A minibinder for a SleB domain protein, mutation by mutation

Our target is a cell wall hydrolase SleB domain-containing protein from Rhodospirillales. The site is a mostly helical surface, where exposed leucines lie among polar side chains and short stretches of loop.

Here is the target's sequence: MHDHPLSEQIDYLARTIYGEARGETDLGKQAVGWVVKNRANRGGWWGDDIVCVCVKPWQFSCWNENDPNRDKLLQVTLDDEVFAKCYSAALLVILDHCPDASVGSTHYHTRSVSPDWAKNKTPVGQIGSHLFYNDIQ

And here is the 63-residue minibinder we start from: MKILEELKKLDWTKDDEEDIEKILKKLKKLKKKEVKKGKQGTKRFILIARIYVVLHDILEEIQ

Modelled complex:
């Protein structure tokens, strides 16, 4: 066993959801959380557990040292109602208390962008601002 | 988490492990009950789930 403690995985996932989806609905937060979990389950390049996936360079810009929101990301606590909702989503995803709203997705993007990897692909679903894809190589 | 690190330093016995497992089973039921009631966004659910997670991590460390 070389996974980080469950408490660390939940905390990192909650902060990742906060950086990526704090303005989304509860379902949208859960879907982003599930993408991270799905990446961790695949392992390999993604990372071997949720902490590794969250902090891997180029996966989530909110963890970059130069990101202007990094200090807020690191300092936010459960007294913040928005963060508490992100934390609850992380708990539900990691503890398997919600279905995978992303339908096995490992990729998503906002509707306002058109990434090259999404060309000629049909998203498996849209939740709020995000399009989710479960068929990206 | 400062409390988790302090708890990990204790000299846990096999009887303690069994007691922790029993507590974990009860907390698992309690957190599932809160989700069924639609209470997953509440401070109560978050606290119950965090206690469950702390005990899970202790058990994994000492086993």
């Amino acid at each position: 066993m070389h996974d980080h403690p469950l408490s660390e995985q939940i905390d990192y996932l909650a902060r990742t959801i906060y950086g990526e989806a704090r303005g989304e609905t509860d379902l949208g937060k859960q879907a982003v959380g599930w993408v991270v979990k799905n990446r961790a389950n695949r392992g390999g390049w993604w990372g071997d557990d949720i902490v590794c996936v969250c902090v891997k360079p180029w996966q989530f810009s909110c963890w970059n040292e130069n990101d202007p929101n990094r200090d807020k990301l690191l300092q936010v606590t459960l007294d913040d109602e928005v963060f508490a909702k992100c934390y609850s989503a992380a708990l539900l995803v990691i503890l398997d208390h919600c279905p995978d709203a992303s339908v096995g997705s490992t990729h998503y993007h906002t509707r306002s962008v058109s990434p090259d990897w999404a060309k000629n692909k049909t998203p498996v679903g849209q939740i709020g601002s995000h399009l989710f894809y479960n068929d990206i190589q | 988490m400062k409390i988790l690190e302090e708890l990990k330093k204790l000299d846990w016995t096999k009887d303690d492990e069994e007691d922790i497992e029993k507590i974990l089973k009860k907390l698992k039921k309690l957190k599932k009950k809160e989700v069924k009631k639609g209470k997953q966004g509440t401070k109560r659910f978050i606290l119950i789930a965090r206690i469950y997670v702390v005990l899970h991590d202790i058990l994994e460390e000492i086993q």

Every structure and outcome we discuss is computed from a model of the interface rather than measured.

At the outset, the binder's third helix lays Phe45, Ile46 and Ala49 around target Leu91, then runs on to meet target Leu6 with Val53, His56 and Asp57. Its second helix lies beside target His97, and the connecting loop passes target Ser88. Mutations are always in the binder, and each mutant is made from the running best.

We begin with Asp57Asn, whose predicted affinity is far lower than the starting design's. Asp57 hydrogen-bonds to the backbone of target Leu6 and Ser7 and to the Ser7 side chain, whereas with asparagine the binder cannot be placed reliably. The two side chains are similar in size, so this spot probably needs the charged carboxylate.

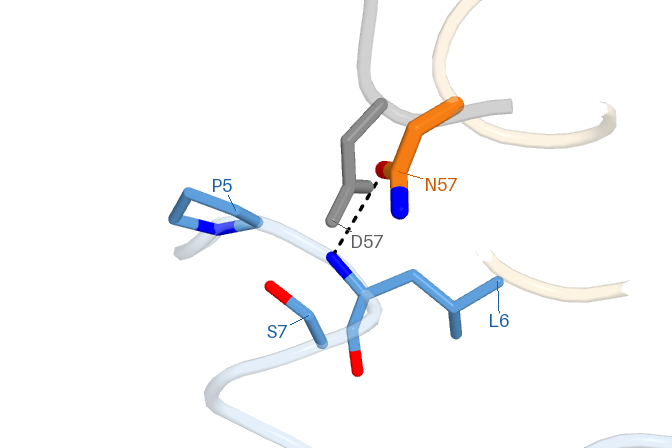
Asp57Asn beside target Pro5, Leu6 and Ser7, with the old side chain gray, the new one orange and the target's residues blue. In every panel, a dashed line is a polar contact in that particular model; the text counts only contacts that most of the models share.

Next is Lys31Phe/Glu60Met. The predicted outcome is a large gain of affinity. Lys31 touched target Leu95 and hydrogen-bonded to His97; phenylalanine gives up that bond and rests against both Leu91 and Leu95. Position 60 makes no lasting contact either way. Covering the leucines may help, though we cannot separate the mutations, and both go forward.

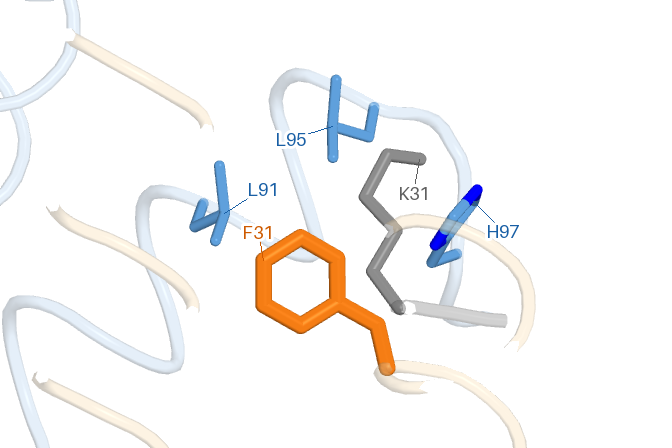
Lys31Phe with target Leu91, Leu95 and His97.

Where Gly41Tyr is made, predicted affinity climbs. This loop glycine offered only a backbone hydrogen bond to target Ser88. Tyrosine lies against target Asp26, Lys85 and Ser88 and hydrogen-bonds to Gln30, while binder Gln40 takes over the backbone bond. A ring with a polar tip seems well suited to this polar patch, and we keep it.

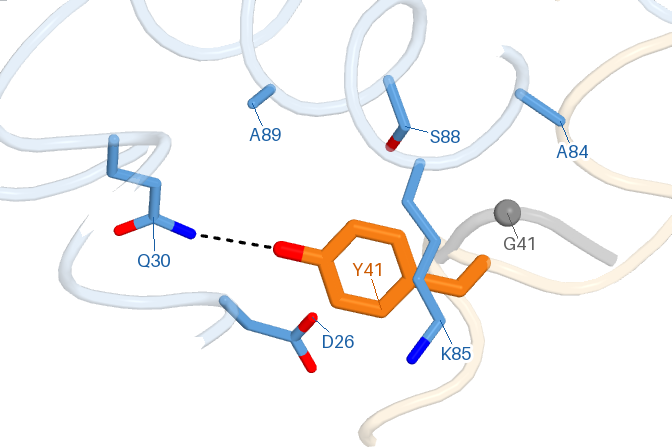
Gly41Tyr with target Asp26, Gln30, Lys85 and Ser88.

For Met1Asn/Phe45Tyr, modelled affinity is far below the running best. Phe45 sat against target Leu91, but the tyrosine only grazes that residue and its neighbors, and binder Phe31 loses Leu91 too. Position 1 has no stable contact before or after.

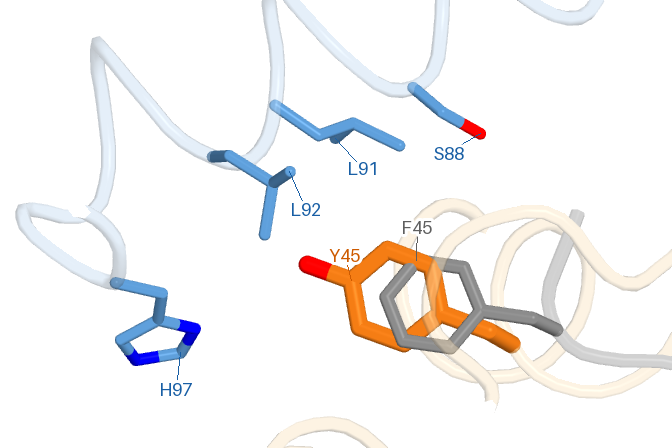
Phe45Tyr with target Ser88, Leu91, Leu92 and His97.

Now take Phe45Tyr alone. The prediction is a loss of affinity, milder than the pair's. Here the ring touches target Leu91 and Leu92 and hydrogen-bonds to His97, but binder Lys28 and Phe31 lose their contacts with target His97 and Leu91, respectively. Accommodating the hydroxyl may cost more than its bond returns.

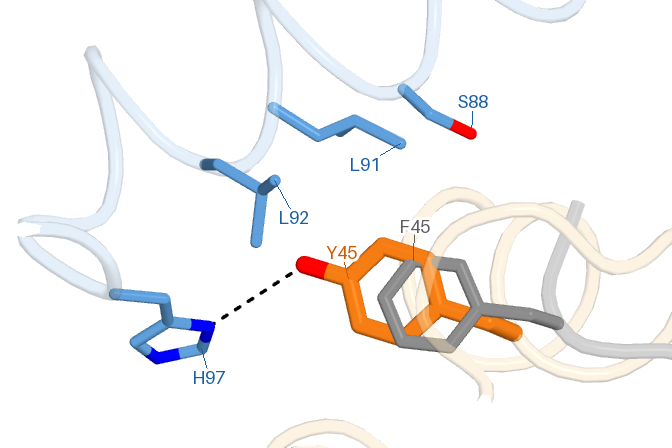
Phe45Tyr alone, with target Ser88, Leu91, Leu92 and His97.

With Lys28Leu/Tyr52Arg, computed affinity slips. Lys28 leaned on target His97, which leucine hardly reaches. Tyr52 covered target Leu6 and Leu95, while arginine merely brushes Leu95. A charged group is plausibly a poor partner for leucines, but either mutation could be responsible.

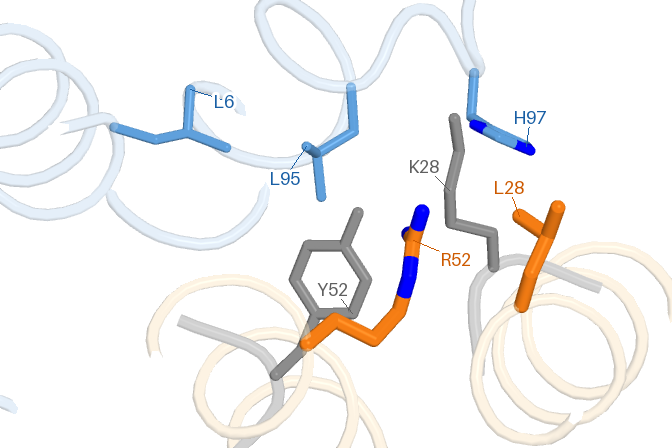
Lys28Leu/Tyr52Arg with target Leu6, Leu95 and His97.

For Leu10Lys/Phe31Ser, predicted affinity is higher than the running best's. Serine trades the ring's contacts with target Leu91 and Leu95 for a hydrogen bond to His97, and binder Phe45 now reaches target Leu92 and His97. Binder position 10 stays out of the interface. Perhaps the smaller residue lets its neighbors settle closer, although neither mutation is tested alone. Both are carried forward.

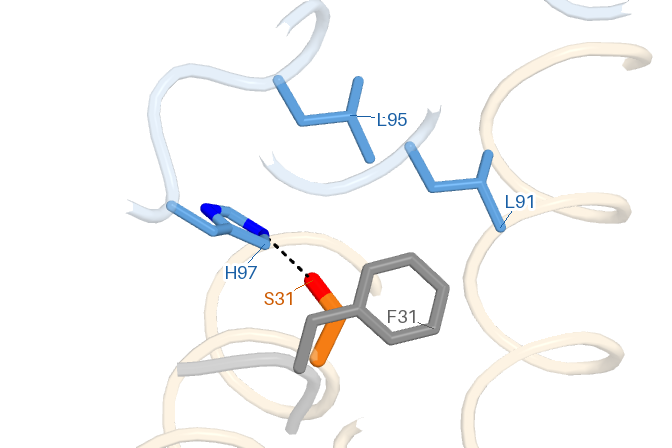
Phe31Ser with target Leu91, Leu95 and His97.

Then comes Ser31Thr/Asp57Trp. The predicted result is a large loss of affinity. Threonine loses the bond to target His97, and tryptophan abandons target Leu6 and Ser7, just skimming Leu95 as the binder adopts a different pose. A bulky indole cannot accept hydrogen bonds as aspartate does, which may contribute.

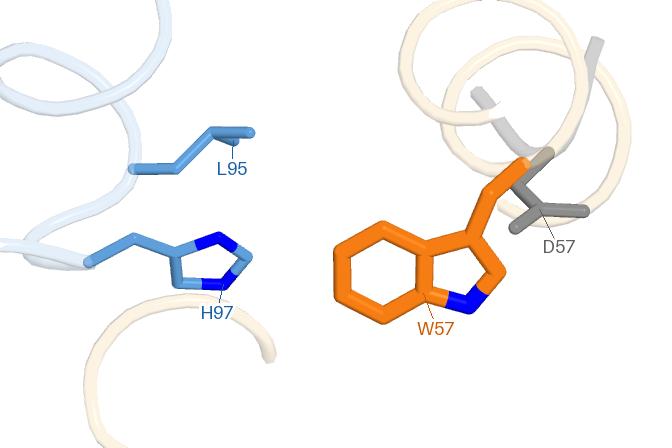
Asp57Trp with target Leu95 and His97, the old binder laid onto the new pose.

Where we have Phe45Tyr/Arg50Ala, expected affinity falls. Tyrosine again hydrogen-bonds to target His97, while binder Ser31 loses its own bond there, suggesting competition. Alanine also gives up Arg50's packing against target Leu78 and Tyr87, so both changes may carry a cost.

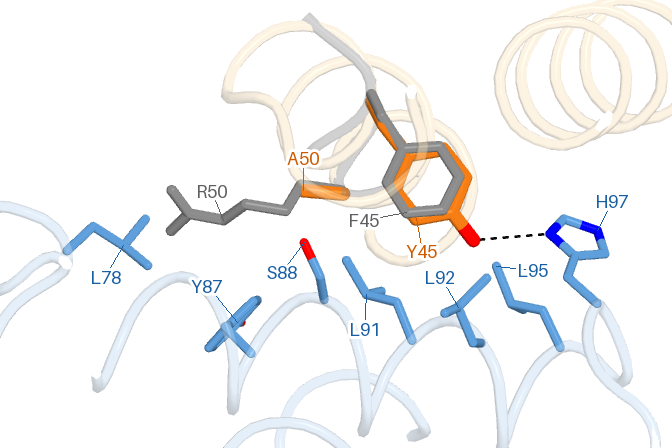
Phe45Tyr/Arg50Ala with target Leu78, Tyr87, Leu91, Leu92 and His97.

Mutant Ile46Val/Asp57Pro has far lower predicted affinity than the running best. Ile46 touched target Leu78, Tyr87 and Leu91, and Asp57 held target Leu6 and Ser7. The binder now sits differently, and neither replacement keeps a contact. Valine has less reach, while proline lacks the carboxylate and tends to disrupt helices.

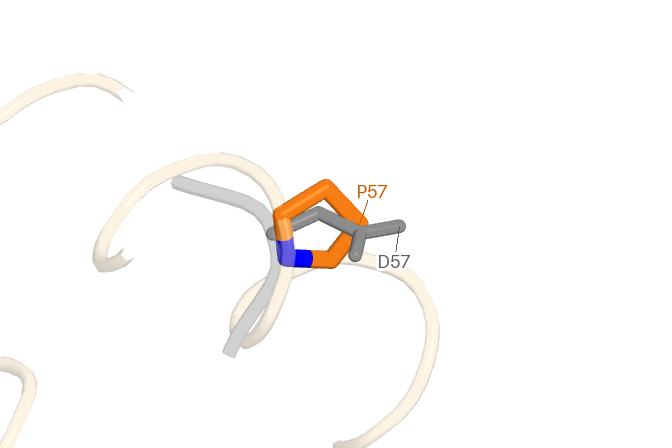
Asp57Pro, the old binder laid onto the new pose, with no target residue close enough to draw.

Consider Ser31Arg/Tyr41Ser. The computed outcome is a steep loss of affinity. The original residues hydrogen-bonded to target His97 and Gln30, respectively, but this mutant has no trustworthy placement. We can only suspect crowding by arginine, or a gap where the ring used to be.

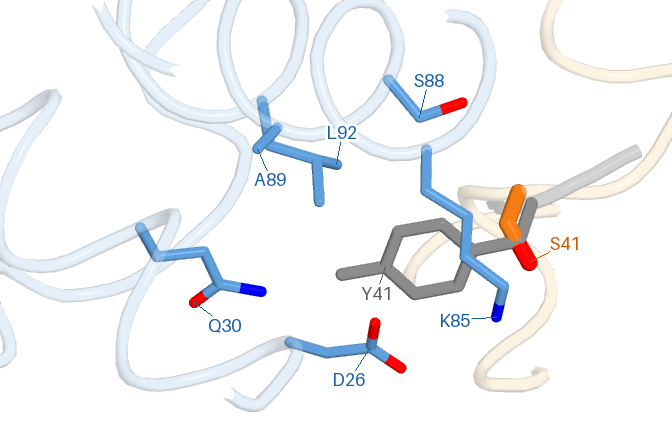
Tyr41Ser laid onto the earlier design's pose, with target Asp26, Gln30, Lys85 and Ser88.

With Asp57Tyr, predicted affinity drops sharply. The hydrogen bonds to target Leu6 and Ser7 disappear, tyrosine finds no stable partner, and the binder takes another position. This single mutation strengthens the inference that the aspartate anchors this end of the helix.

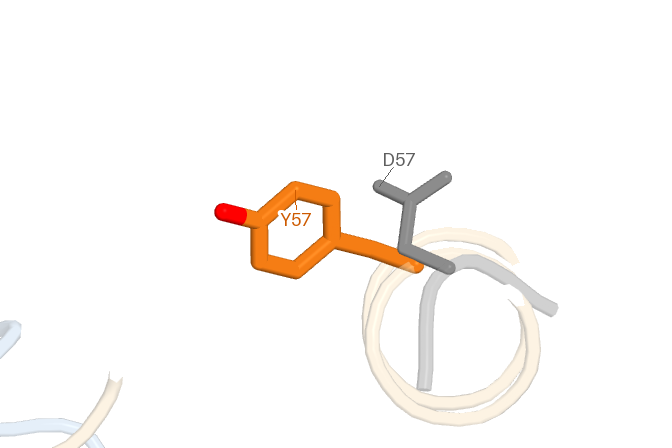
Asp57Tyr, the old binder laid onto the new pose, with no target residue within drawing range.

For Phe45Leu/Tyr52Phe, modelled affinity is far lower than the running best's. Phe45 lay against target Leu91, Leu92 and His97, and Tyr52 against target Leu95. The pose changes, and neither new residue engages the target. Both swaps look conservative, so hydrophobic character alone is apparently not enough.

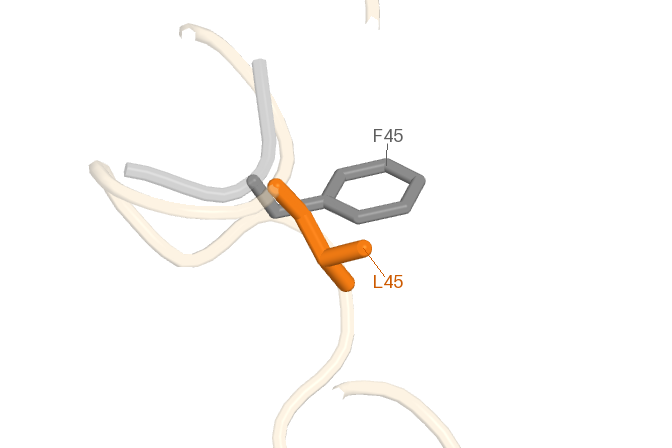
Phe45Leu, the old binder laid onto the new pose, with no target residue near enough to show.

Now we come to Lys28Glu. The prediction is essentially no change in affinity. Lysine rested on target His97, and glutamate scarcely meets it. Since even a charge reversal is tolerated, that contact probably contributes little. The running best keeps its lysine.

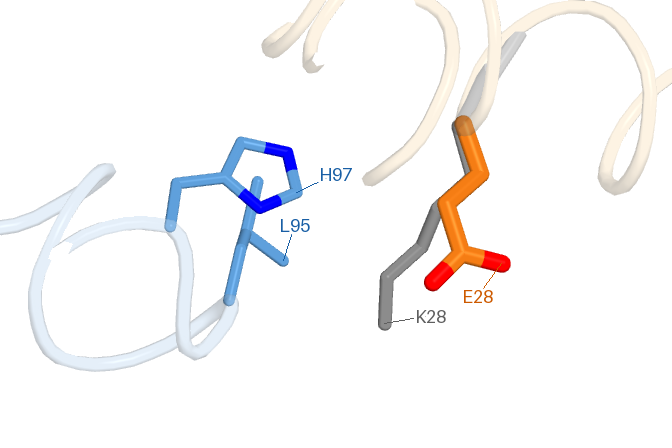
Lys28Glu with target Leu95 and His97.

Where Ser31Asp/Tyr41Phe is made, computed affinity plunges. Aspartate still touches target His97, but without serine's hydrogen bond. Phenylalanine still covers target Asp26, Lys85 and Ser88, but has no hydroxyl for Gln30. Much of the packing survives, which points toward one or both of the missing bonds.

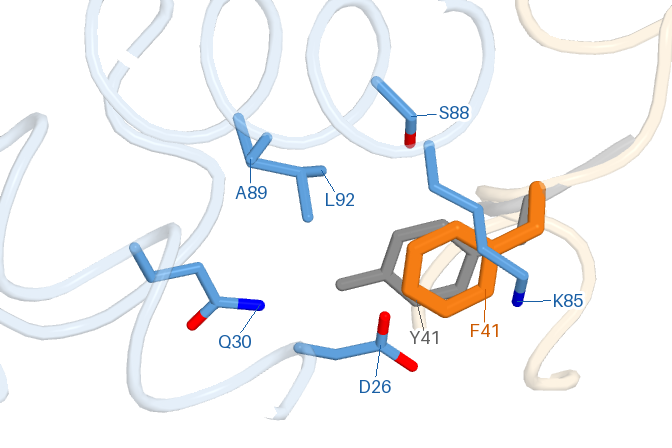
Tyr41Phe with target Asp26, Gln30, Lys85 and Ser88.

Mutant Tyr41Trp/Arg50Lys comes out far below the running best in predicted affinity. Tryptophan keeps tyrosine's packing and adds target Ala89 and Leu92, yet loses the Gln30 bond. Lysine retains arginine's contact with target Tyr87 but misses Leu78. The larger ring apparently cannot make up for what the pair gives away.

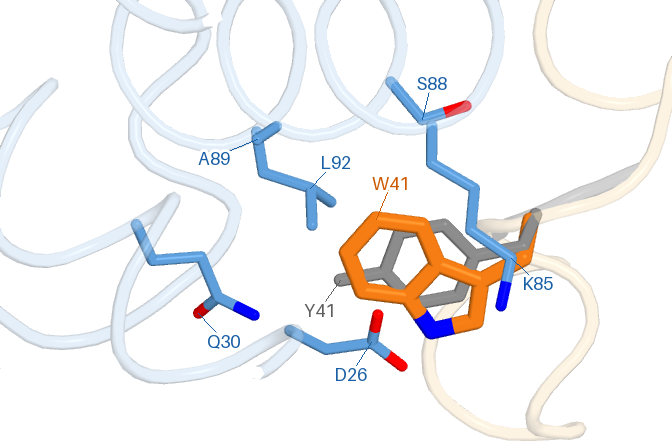
Tyr41Trp with target Asp26, Gln30, Lys85, Ser88, Ala89 and Leu92.

We turn to Asp19Phe/Tyr41Gly. The expected outcome is a large loss of affinity. Binder position 19 has no lasting contact in either form. Glycine leaves only a faint touch on target Ser88 where tyrosine covered the polar patch, and the binder shifts, consistent with the ring helping to hold it in place.

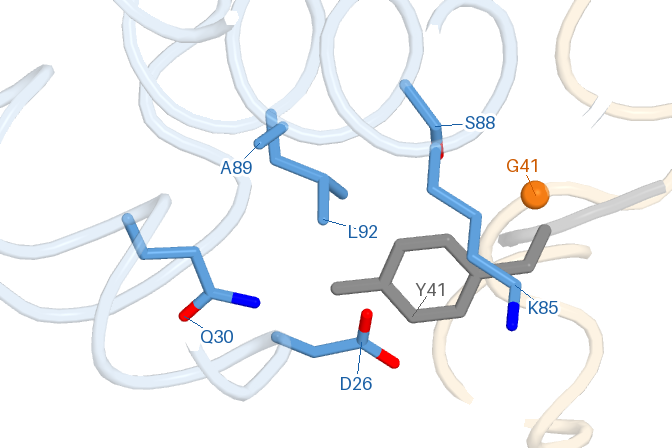
Tyr41Gly with target Asp26, Gln30, Lys85 and Ser88.

With Ala49Gln/Tyr52Asn, predicted affinity falls a long way. Glutamine keeps alanine's contact with target Leu91, but asparagine hardly reaches Leu95, where the tyrosine rested. Binder Ser31 also loses its bond to target His97. Polar amides are probably a poor match for this leucine surface.

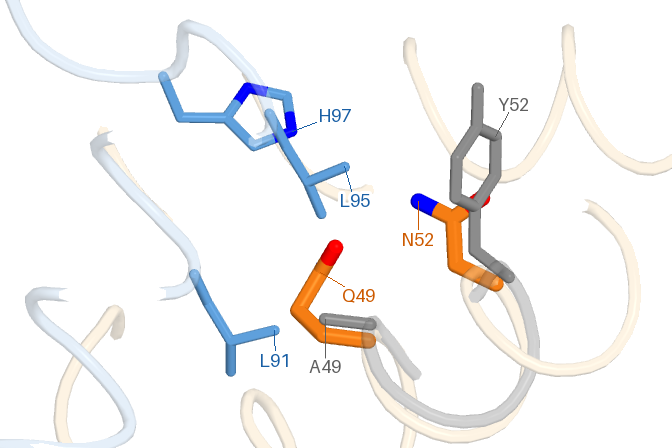
Ala49Gln/Tyr52Asn with target Leu91, Leu95 and His97.

For Phe45Lys/Arg50Gln, computed affinity is far lower than the running best's. Lysine keeps none of the ring's contacts with target Leu91, Leu92 and His97, and glutamine holds Tyr87 but loses Leu78. The binder's loop also loses its bonds to target Ser88 and Gln30. The cost of burying a charge among leucines may be part of the explanation.

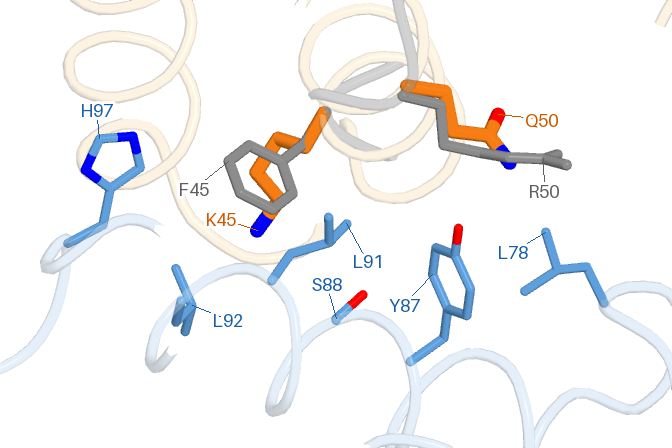
Phe45Lys/Arg50Gln with target Leu78, Tyr87, Leu91, Leu92 and His97.

Our best design overall, then, is Leu10Lys/Lys31Ser/Gly41Tyr/Glu60Met relative to the start, with far higher predicted affinity and a confidently modelled interface.

Here is its sequence: MKILEELKKKDWTKDDEEDIEKILKKLKKLSKKEVKKGKQYTKRFILIARIYVVLHDILMEIQ

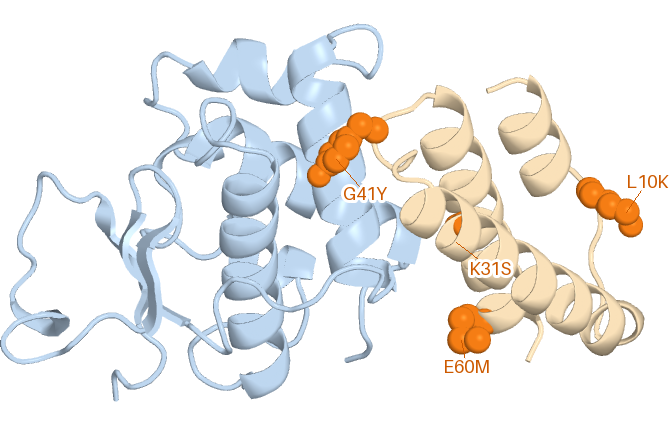
The whole final complex, with the target pale blue, the binder pale orange and the side chains that differ from the start as orange spheres.

So what does this target want? The predictions favor a hydrophobic center held between polar anchors. One anchor is binder Asp57, bonding to target Leu6 and Ser7. The other is binder Tyr41, with its ring on the polar patch and its hydroxyl at target Gln30. Between them, the favored binder sets Phe45, Ile46, Ala49, Arg50 and Tyr52 against the target's leucines and Tyr87, and offers a small hydrogen-bonding Ser31 to target His97. Of that group, only Phe45 is tested alone, so the other preferences are less certain.

The predictions argue against replacing the binder's aspartate at 57, removing its tyrosine at 41 or adding a hydroxyl at 45, and more tentatively against putting charges or amides at 45, 49 and 52. They favor keeping both anchors bonded and the leucines between them covered by nonpolar surfaces that fit.